The target is the DNA-binding transcriptional regulator ModE from the PVC group, possibly a single domain of the protein.

Target sequence: MKLHVRIALATARDEEFCGAGVLELLAGIARHGSIQQAARDMGLSYVKALRILNQTEKELGLALLERRKGGAQRGSTALTPTARRFVRDFTRLRATIQKSAQQAFRPFQRVYERKKETR

Starting binder sequence: MESIRELARRLATKRFLVKAARALADAGEVDDDGNRFTEEQIEEIEAQARDLERRLREALRRQ

Predicted structure:
């Protein structure tokens, strides 16, 4: 028996816009310097990745990306300093919530998880 | 309040997104559900860029 805890930011209208997938995409961009390569690593289309980035920037009001000087180079994209801080802070928030949830789950698990019979 | 630098970064990002979305739509590229960027979706991103440009101009006037 395992506890799955899904953590995402949502708008005031309960529309989710930033969870594990957005964090994975941003981390991939930081590693590759490329939106397209980060999307490919996730099995995500480039079209979908661009929509995710646009929606996330809109909802956060933060510049997420900056381009290298010279502009037109494919794959020459980095996270802004603000975006890197956001990724760090949200990753830490998610980890804190997960740890607390798993700790709270242990007494519940002890009562309701079936044990193998051994005699 | 957003700084002039932050407004300029957001504007540059929105302009990149418009250009990329138009290129993908023109090439017939689709997402995982078979949907391309629509003209309406691109126009919405352009409207966001115009708003950021207006705000940047206002911030520069206060300087």
């Amino acid at each position: 028996m395992k506890l799955h805890v899904r953590i995402a930011l949502a708008t005031a209208r309960d529309e989710e816009f930033c969870g594990a997938g957005v964090l994975e995409l941003l981390a991939g961009i930081a590693r590759h310097g490329s939106i397209q390569q980060a999307a490919r690593d996730m099995g995500l289309s480039y079209v979908k990745a661009l929509r995710i980035l646009n929606q996330t920037e809109k909802e956060l009001g933060l510049a997420l990306l900056e381009r290298r000087k010279g502009g037109a180079q494919r794959g020459s994209t980095a996270l802004t300093p603000t975006a890197r801080r956001f990724v760090r802070d949200f990753t830490r928030l998610r980890a804190t919530i997960q740890k607390s949830a798993q700790q709270a789950f242990r007494p519940f698990q002890r009562v309701y998880e079936r044990k193998k019979e051994t005699r | 309040m957003e700084s002039i630098r932050e407004l300029a970064r957001r504007l540059a990002t929105k302009r990149f997104l418009v250009k990329a979305a138009r290129a993908l739509a023109d090439a017939g590229e689709v997402d995982d559900d078979g949907n391309r960027f629509t003209e309406e979706q691109i126009e919405e991103i352009e409207a966001q860029a115009r708003d950021l440009e207006r705000r940047l101009r206002e911030a520069l006037r206060r300087q």

Every structure here is predicted, and the effect of each mutation comes from comparing computed interfaces rather than from measurement.

## Mutant 1: Q41F

Q41, in the binder's second helix, hydrogen bonds to the target's R51. Replacing it with phenylalanine is predicted to destabilize the complex, and the starting design remains the current lead. The mutant cannot be placed reliably on the target, so there are no new contacts to inspect. A likely cause is that the ring offers the arginine no oxygen to bond with.

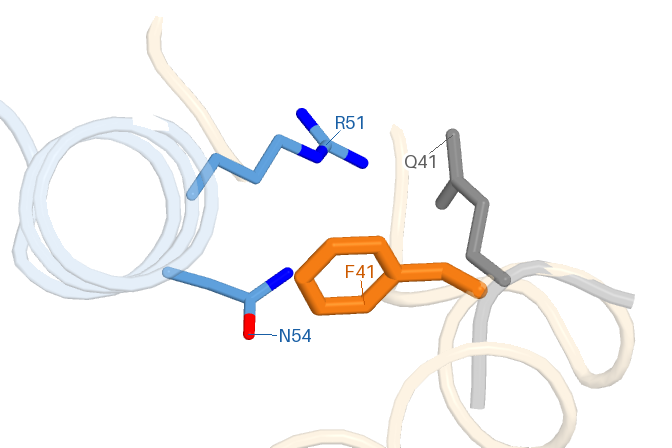
Q41F beside target residues R51 and N54, with the old side chain in gray, the new one in orange and the target's residues in blue. Throughout, dashed lines are the polar contacts of just the one model drawn; the description keeps to bonds found in a majority of the models.

## Mutant 2: L17F

L17 sits in the binder's first helix and rests against the target's N54. With phenylalanine here, predicted binding is improved, and L17F becomes the current lead. The ring keeps the contact with N54 and also reaches the target's L50, L53 and L65. It probably covers a hydrophobic patch that leucine is too small to fill.

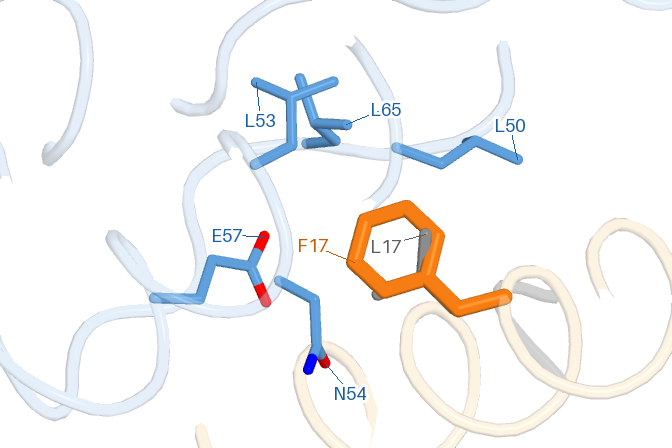
L17F with target residues L50, L53, N54, E57 and L65.

## Mutant 3: R10T

The binder's R10, also in the first helix, lies along the target loop formed by G61, L62 and A63. The threonine mutant scores far below the current lead and is dropped. No dependable binding pose emerges. Arginine's long side chain can serve as a packing surface, and a short, branched threonine presumably cannot span the distance to this loop.

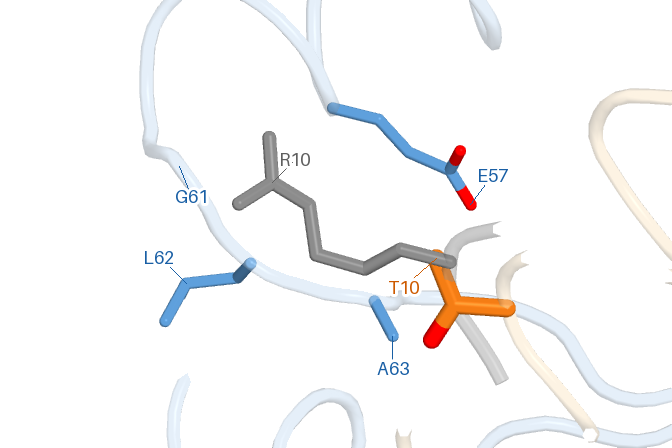
R10T with target residues E57, G61, L62 and A63.

## Mutant 4: E44G

E44, in the binder's second helix, forms a salt bridge with the target's K58 in the starting design but only grazes it in the current lead. Changing it to glycine leaves predicted binding essentially unchanged, and the lead keeps E44. G44 has no persistent contact with the target, which suggests that the charge pair was contributing little.

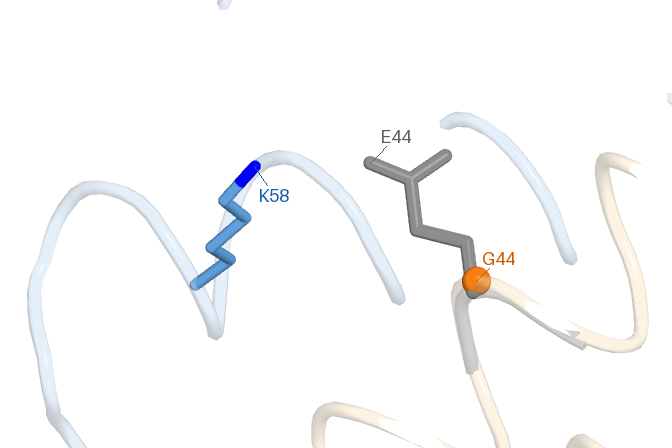
E44G with the target's K58.

## Mutant 5: T13K

In the first helix, the binder's T13 leans on the target's E57 and hydrogen bonds to the backbone of L65, a strand residue. Lysine is strongly disfavored by the calculation, so the current lead stands. The mutant has no well-defined position on the target. Although lysine could in principle pair with E57, it may be too long to fit where a compact side chain bonds to the backbone.

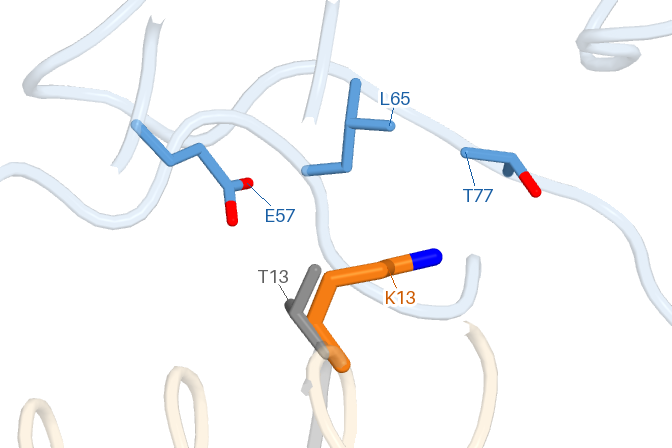
T13K with target residues E57, L65 and T77.

## Mutant 6: Q41E

The binder's Q41 still makes its hydrogen bond to the target's R51. Glutamate in its place is predicted to stabilize the complex, and Q41E joins L17F in the current lead. The contact with R51 is now a salt bridge. Glutamate has nearly the same shape and reach as glutamine, so the gain most likely comes from adding a negative charge opposite the arginine.

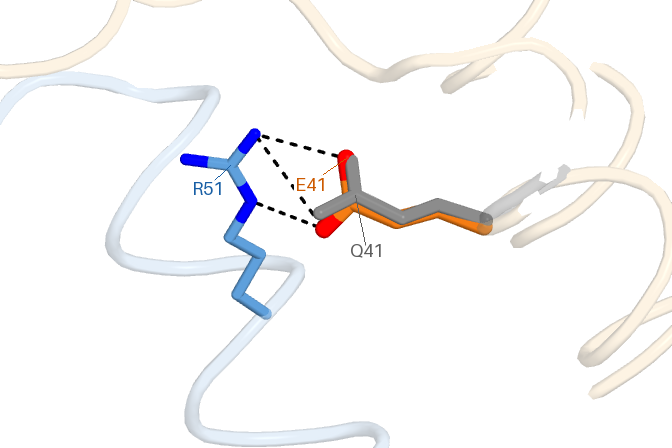
Q41E with the target's R51.

## Mutant 7: F37D

F37 lies in the loop between the binder's helices, where it nestles against the target's V47, L50 and R51. With aspartate, predicted binding is sharply reduced, and the mutation is discarded. The calculation finds no convincing way to dock this mutant. Even with R51 nearby, a small charged group is probably a poor substitute for a ring that covers valine and leucine.

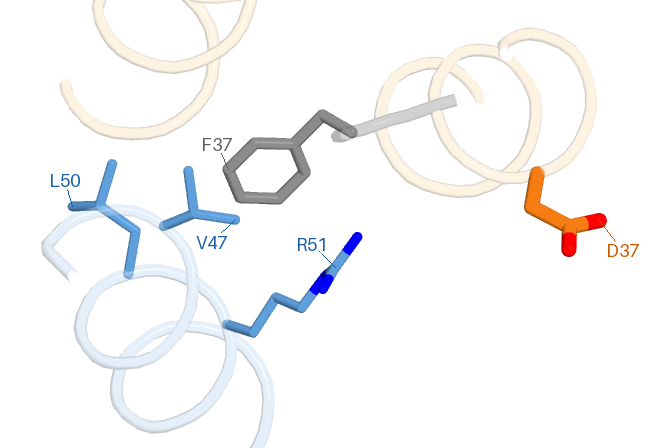
F37D laid onto the earlier design's pose, with target residues V47, L50 and R51.

## Mutant 8: T13N

The binder's T13 touches the target's E57 and bonds to the L65 backbone. The asparagine mutant scores above the current lead and replaces it, carrying L17F+Q41E+T13N. N13 preserves both interactions and adds a hydrogen bond to E57, while the binder's F16 picks up contact with the target's L50. The amide seems short enough to fit where lysine does not, yet able to engage the backbone and the glutamate together.

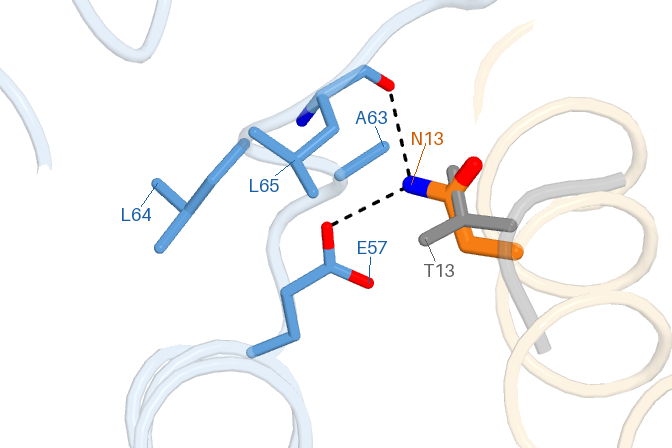
T13N with target residues E57, A63, L64 and L65.

## Mutant 9: F16Y

F16, in the binder's first helix, now packs against the target's I35, L50 and R67. Tyrosine adds only a hydroxyl, but it is predicted to destabilize the complex severely, and F16 stays. Y16 hydrogen bonds to the target's Y46 and still touches R67, but loses I35 and L50. Accommodating the hydroxyl may draw the ring away from its hydrophobic partners, a loss the new bond apparently cannot repay.

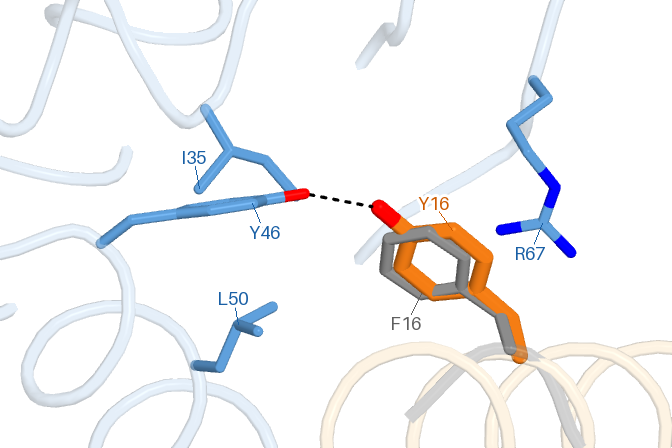
F16Y with target residues I35, Y46, L50 and R67.

## Mutant 10: R9K

The binder's R9, in the first helix, pairs with the target's E66 in the starting design, but in the current lead it merely brushes A63 and E66. The calculation is about indifferent to lysine here, and R9 is retained. K9 does form a salt bridge with E66. Such a pair at the edge of an interface may gain little, since water already satisfies both charges.

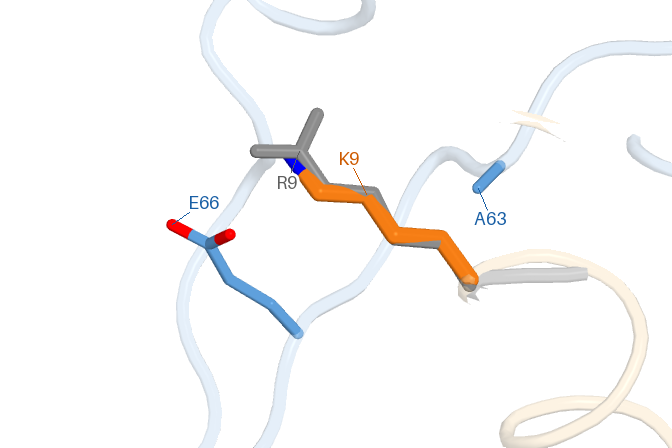
R9K with target residues A63 and E66.

## Mutant 11: E41D

The binder's E41 holds a salt bridge with the target's R51. Shortening it to aspartate reduces predicted binding, so the current lead keeps glutamate. D41 still bridges to R51, and the contacts alone do not explain the difference. The shorter side chain may reach the arginine with poorer geometry, and aspartate is also generally less comfortable in a helix.

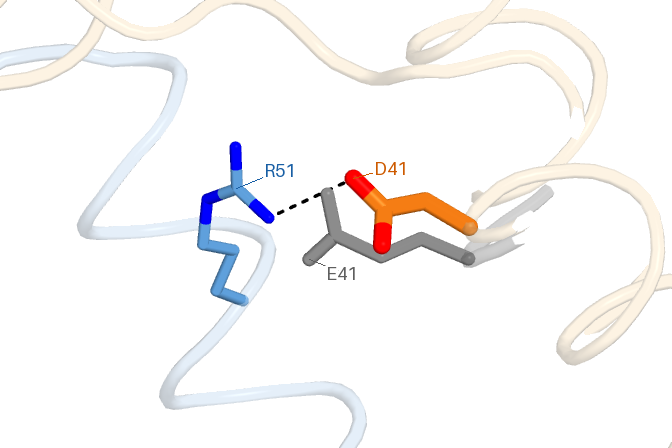
E41D with the target's R51.

## Mutant 12: L24Q

L24, toward the end of the binder's first helix, rests on the target's Y46 and V47. The glutamine mutant scores about level with the current lead and is not carried forward. Q24 lies against the same residues. Elsewhere, the binder's A20 gains contact with the target's L50, and its D32 gains a hydrogen bond to S45. The site seems to tolerate a polar side chain of similar size.

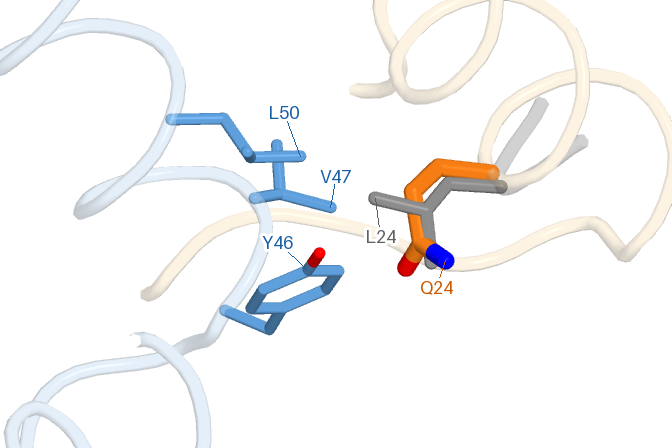
L24Q with target residues Y46, V47 and L50.

## Mutant 13: R36K

R36, in the binder's loop, hydrogen bonds through its backbone to the target's R51. Predicted binding is about the same with lysine, and the current lead is unchanged. K36 makes the same bond, as one would expect of an interaction that does not use the side chain.

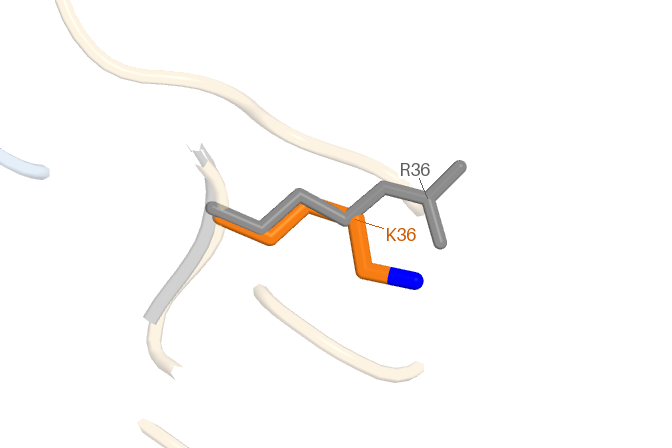
R36K, with no target residue close enough to be drawn.

## Mutant 14: F37D

Aspartate is tried again at the binder's F37, this time in the lead containing N13, where the ring still covers the target's V47, L50 and R51. The mutation is once more heavily disfavored by the calculation and is set aside. Again no reliable pose is found, which suggests that the added hydrogen bond at position 13 cannot make up for losing this packing.

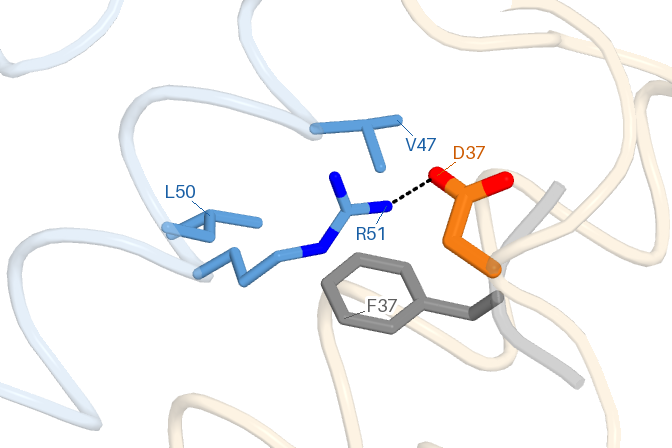
F37D with target residues V47, L50 and R51.

## Mutant 15: Q48W

The binder's Q48, in the second helix, lies against the target's K58. Tryptophan is predicted to destabilize the complex greatly, so Q48 remains. W48 touches both E57 and K58, and the binder's K14 gains a salt bridge with E57. However, the binder's R10 loses contact with L62, and N13 loses both its packing on E57 and its bond to the L65 backbone. The bulky ring appears to shift the binder, trading valuable first-helix contacts for less useful ones.

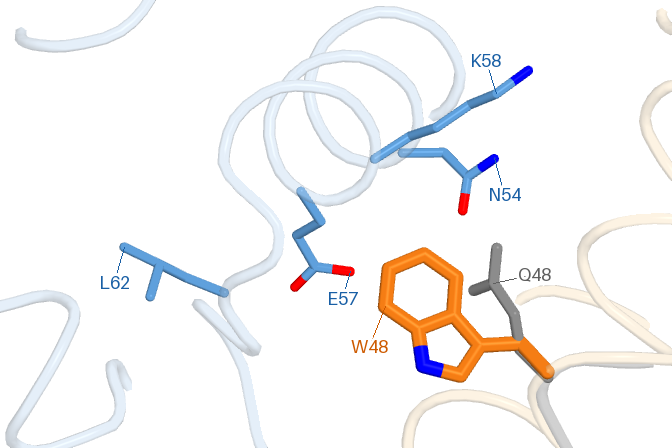
Q48W with target residues N54, E57, K58 and L62, the old binder laid onto the new pose.

## Mutant 16: F16I

The binder's F16 spans the target's I35, L50 and R67. With isoleucine, the design scores far below the current lead, which keeps its phenylalanine. I16 makes only glancing contact with R67 and no longer packs against I35 or L50. Taken with F16Y, this suggests that the site needs both the reach of a flat ring and a nonpolar tip.

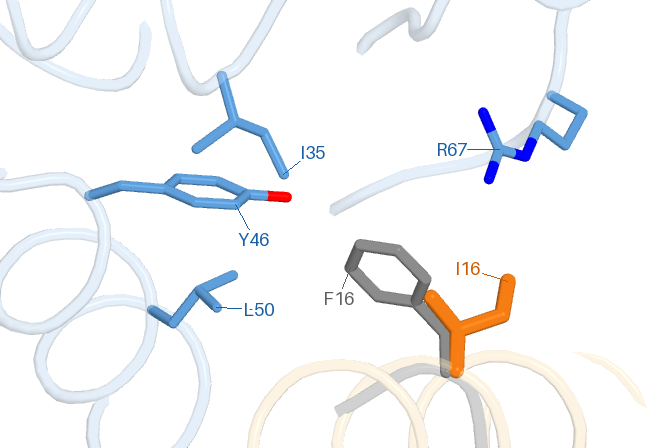
F16I with target residues I35, Y46, L50 and R67.

## Mutant 17: E6D

E6, near the start of the binder's first helix, hydrogen bonds to the backbone of the target's A63. Aspartate makes no appreciable difference to predicted binding, and E6 is kept. The shorter D6 has no lasting contact with the target, so this peripheral bond is probably dispensable.

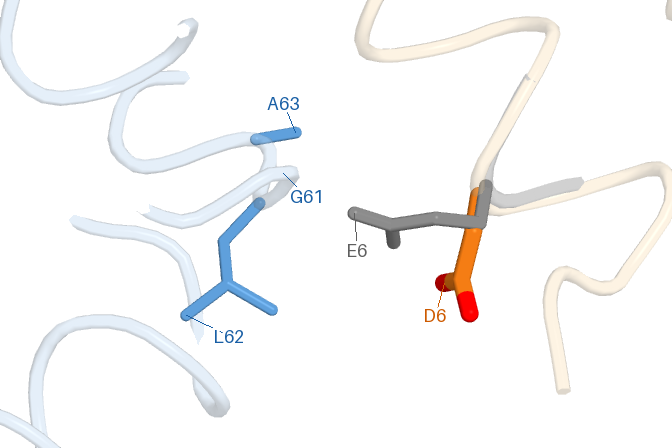
E6D with target residues G61, L62 and A63.

## Mutant 18: E41F

Here phenylalanine replaces the binder's E41, the salt-bridge partner of the target's R51. Predicted binding is greatly reduced, and the current lead holds. F41 does pack against R51, but that seems a weak replacement for the charge pair. This agrees with Q41F, in which the same ring displaces a neutral hydrogen-bonding partner.

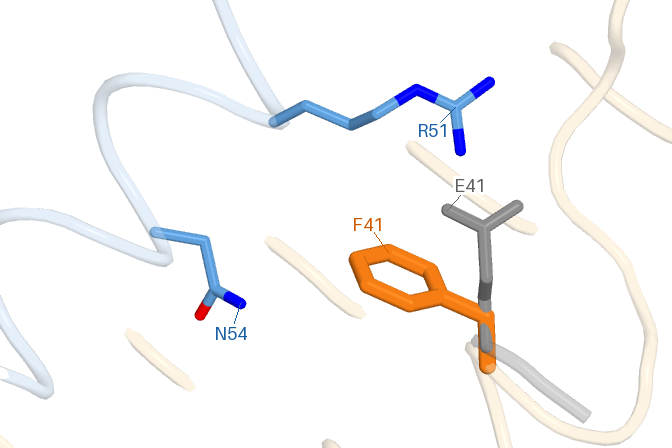
E41F with target residues R51 and N54.

## Mutant 19: V30W

V30, in the binder's loop, makes only faint contact with the target's S45 and V47. The calculation strongly disfavors tryptophan, and the mutation is not adopted. W30 engages those residues no more closely than valine does. Meanwhile the binder's D32 loses its bond to the S45 backbone, and its I45 comes away from the target's N54. The large side chain may distort the loop and unsettle the neighboring helix.

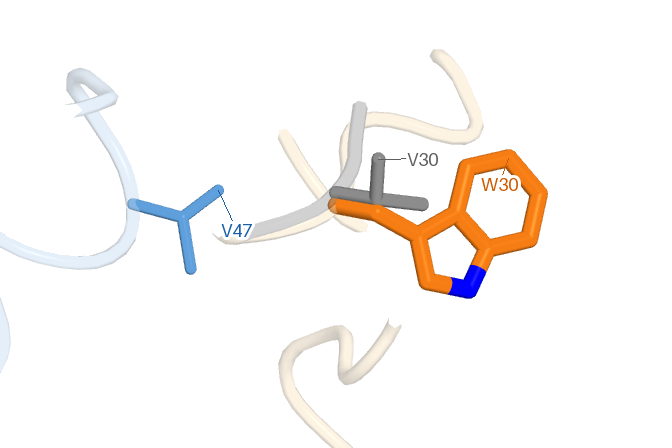
V30W with the target's V47.

## The final design

The best design overall is mutant 8, carrying T13N+L17F+Q41E. It scores far above the starting design, and its interface is predicted with confidence.

Final binder sequence: MESIRELARRLANKRFFVKAARALADAGEVDDDGNRFTEEEIEEIEAQARDLERRLREALRRQ

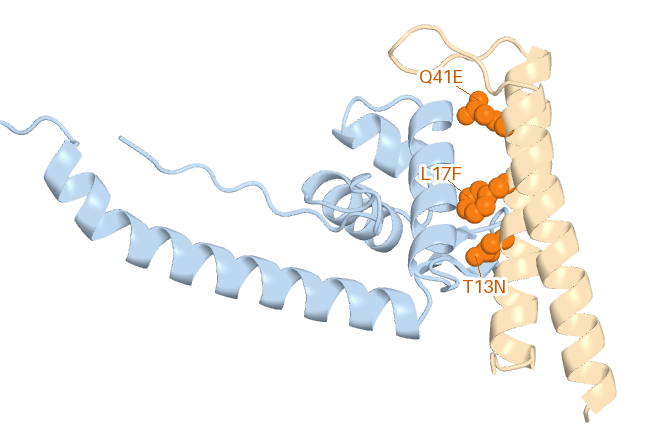
The whole final complex, with the target in pale blue, the binder in pale orange and the side chains that differ from the start as orange spheres.

## What this target wants from a binder

The predictions favor phenylalanines at binder positions 16, 17 and 37, covering the hydrophobic surface around the target's L50. F16 extends toward I35, F17 toward L53 and F37 toward V47. Around this core, they favor polar side chains of the right length: asparagine at 13 to bond with the target's E57 and the L65 backbone, and glutamate at 41 to pair with R51. At 10, they prefer a long arginine lying along the target's G61 to A63 loop.

Binder positions 6, 9, 24, 36 and 44 tolerate the substitutions tried, and gaining or losing a polar contact at the rim barely alters predicted binding. The changes to avoid, by these calculations, are tyrosine or isoleucine at 16, aspartate at 37, threonine at 10, lysine at 13, and aspartate or phenylalanine at 41. Tryptophan at 30 or 48 is also disfavored, probably because its bulk costs established contacts elsewhere in the interface.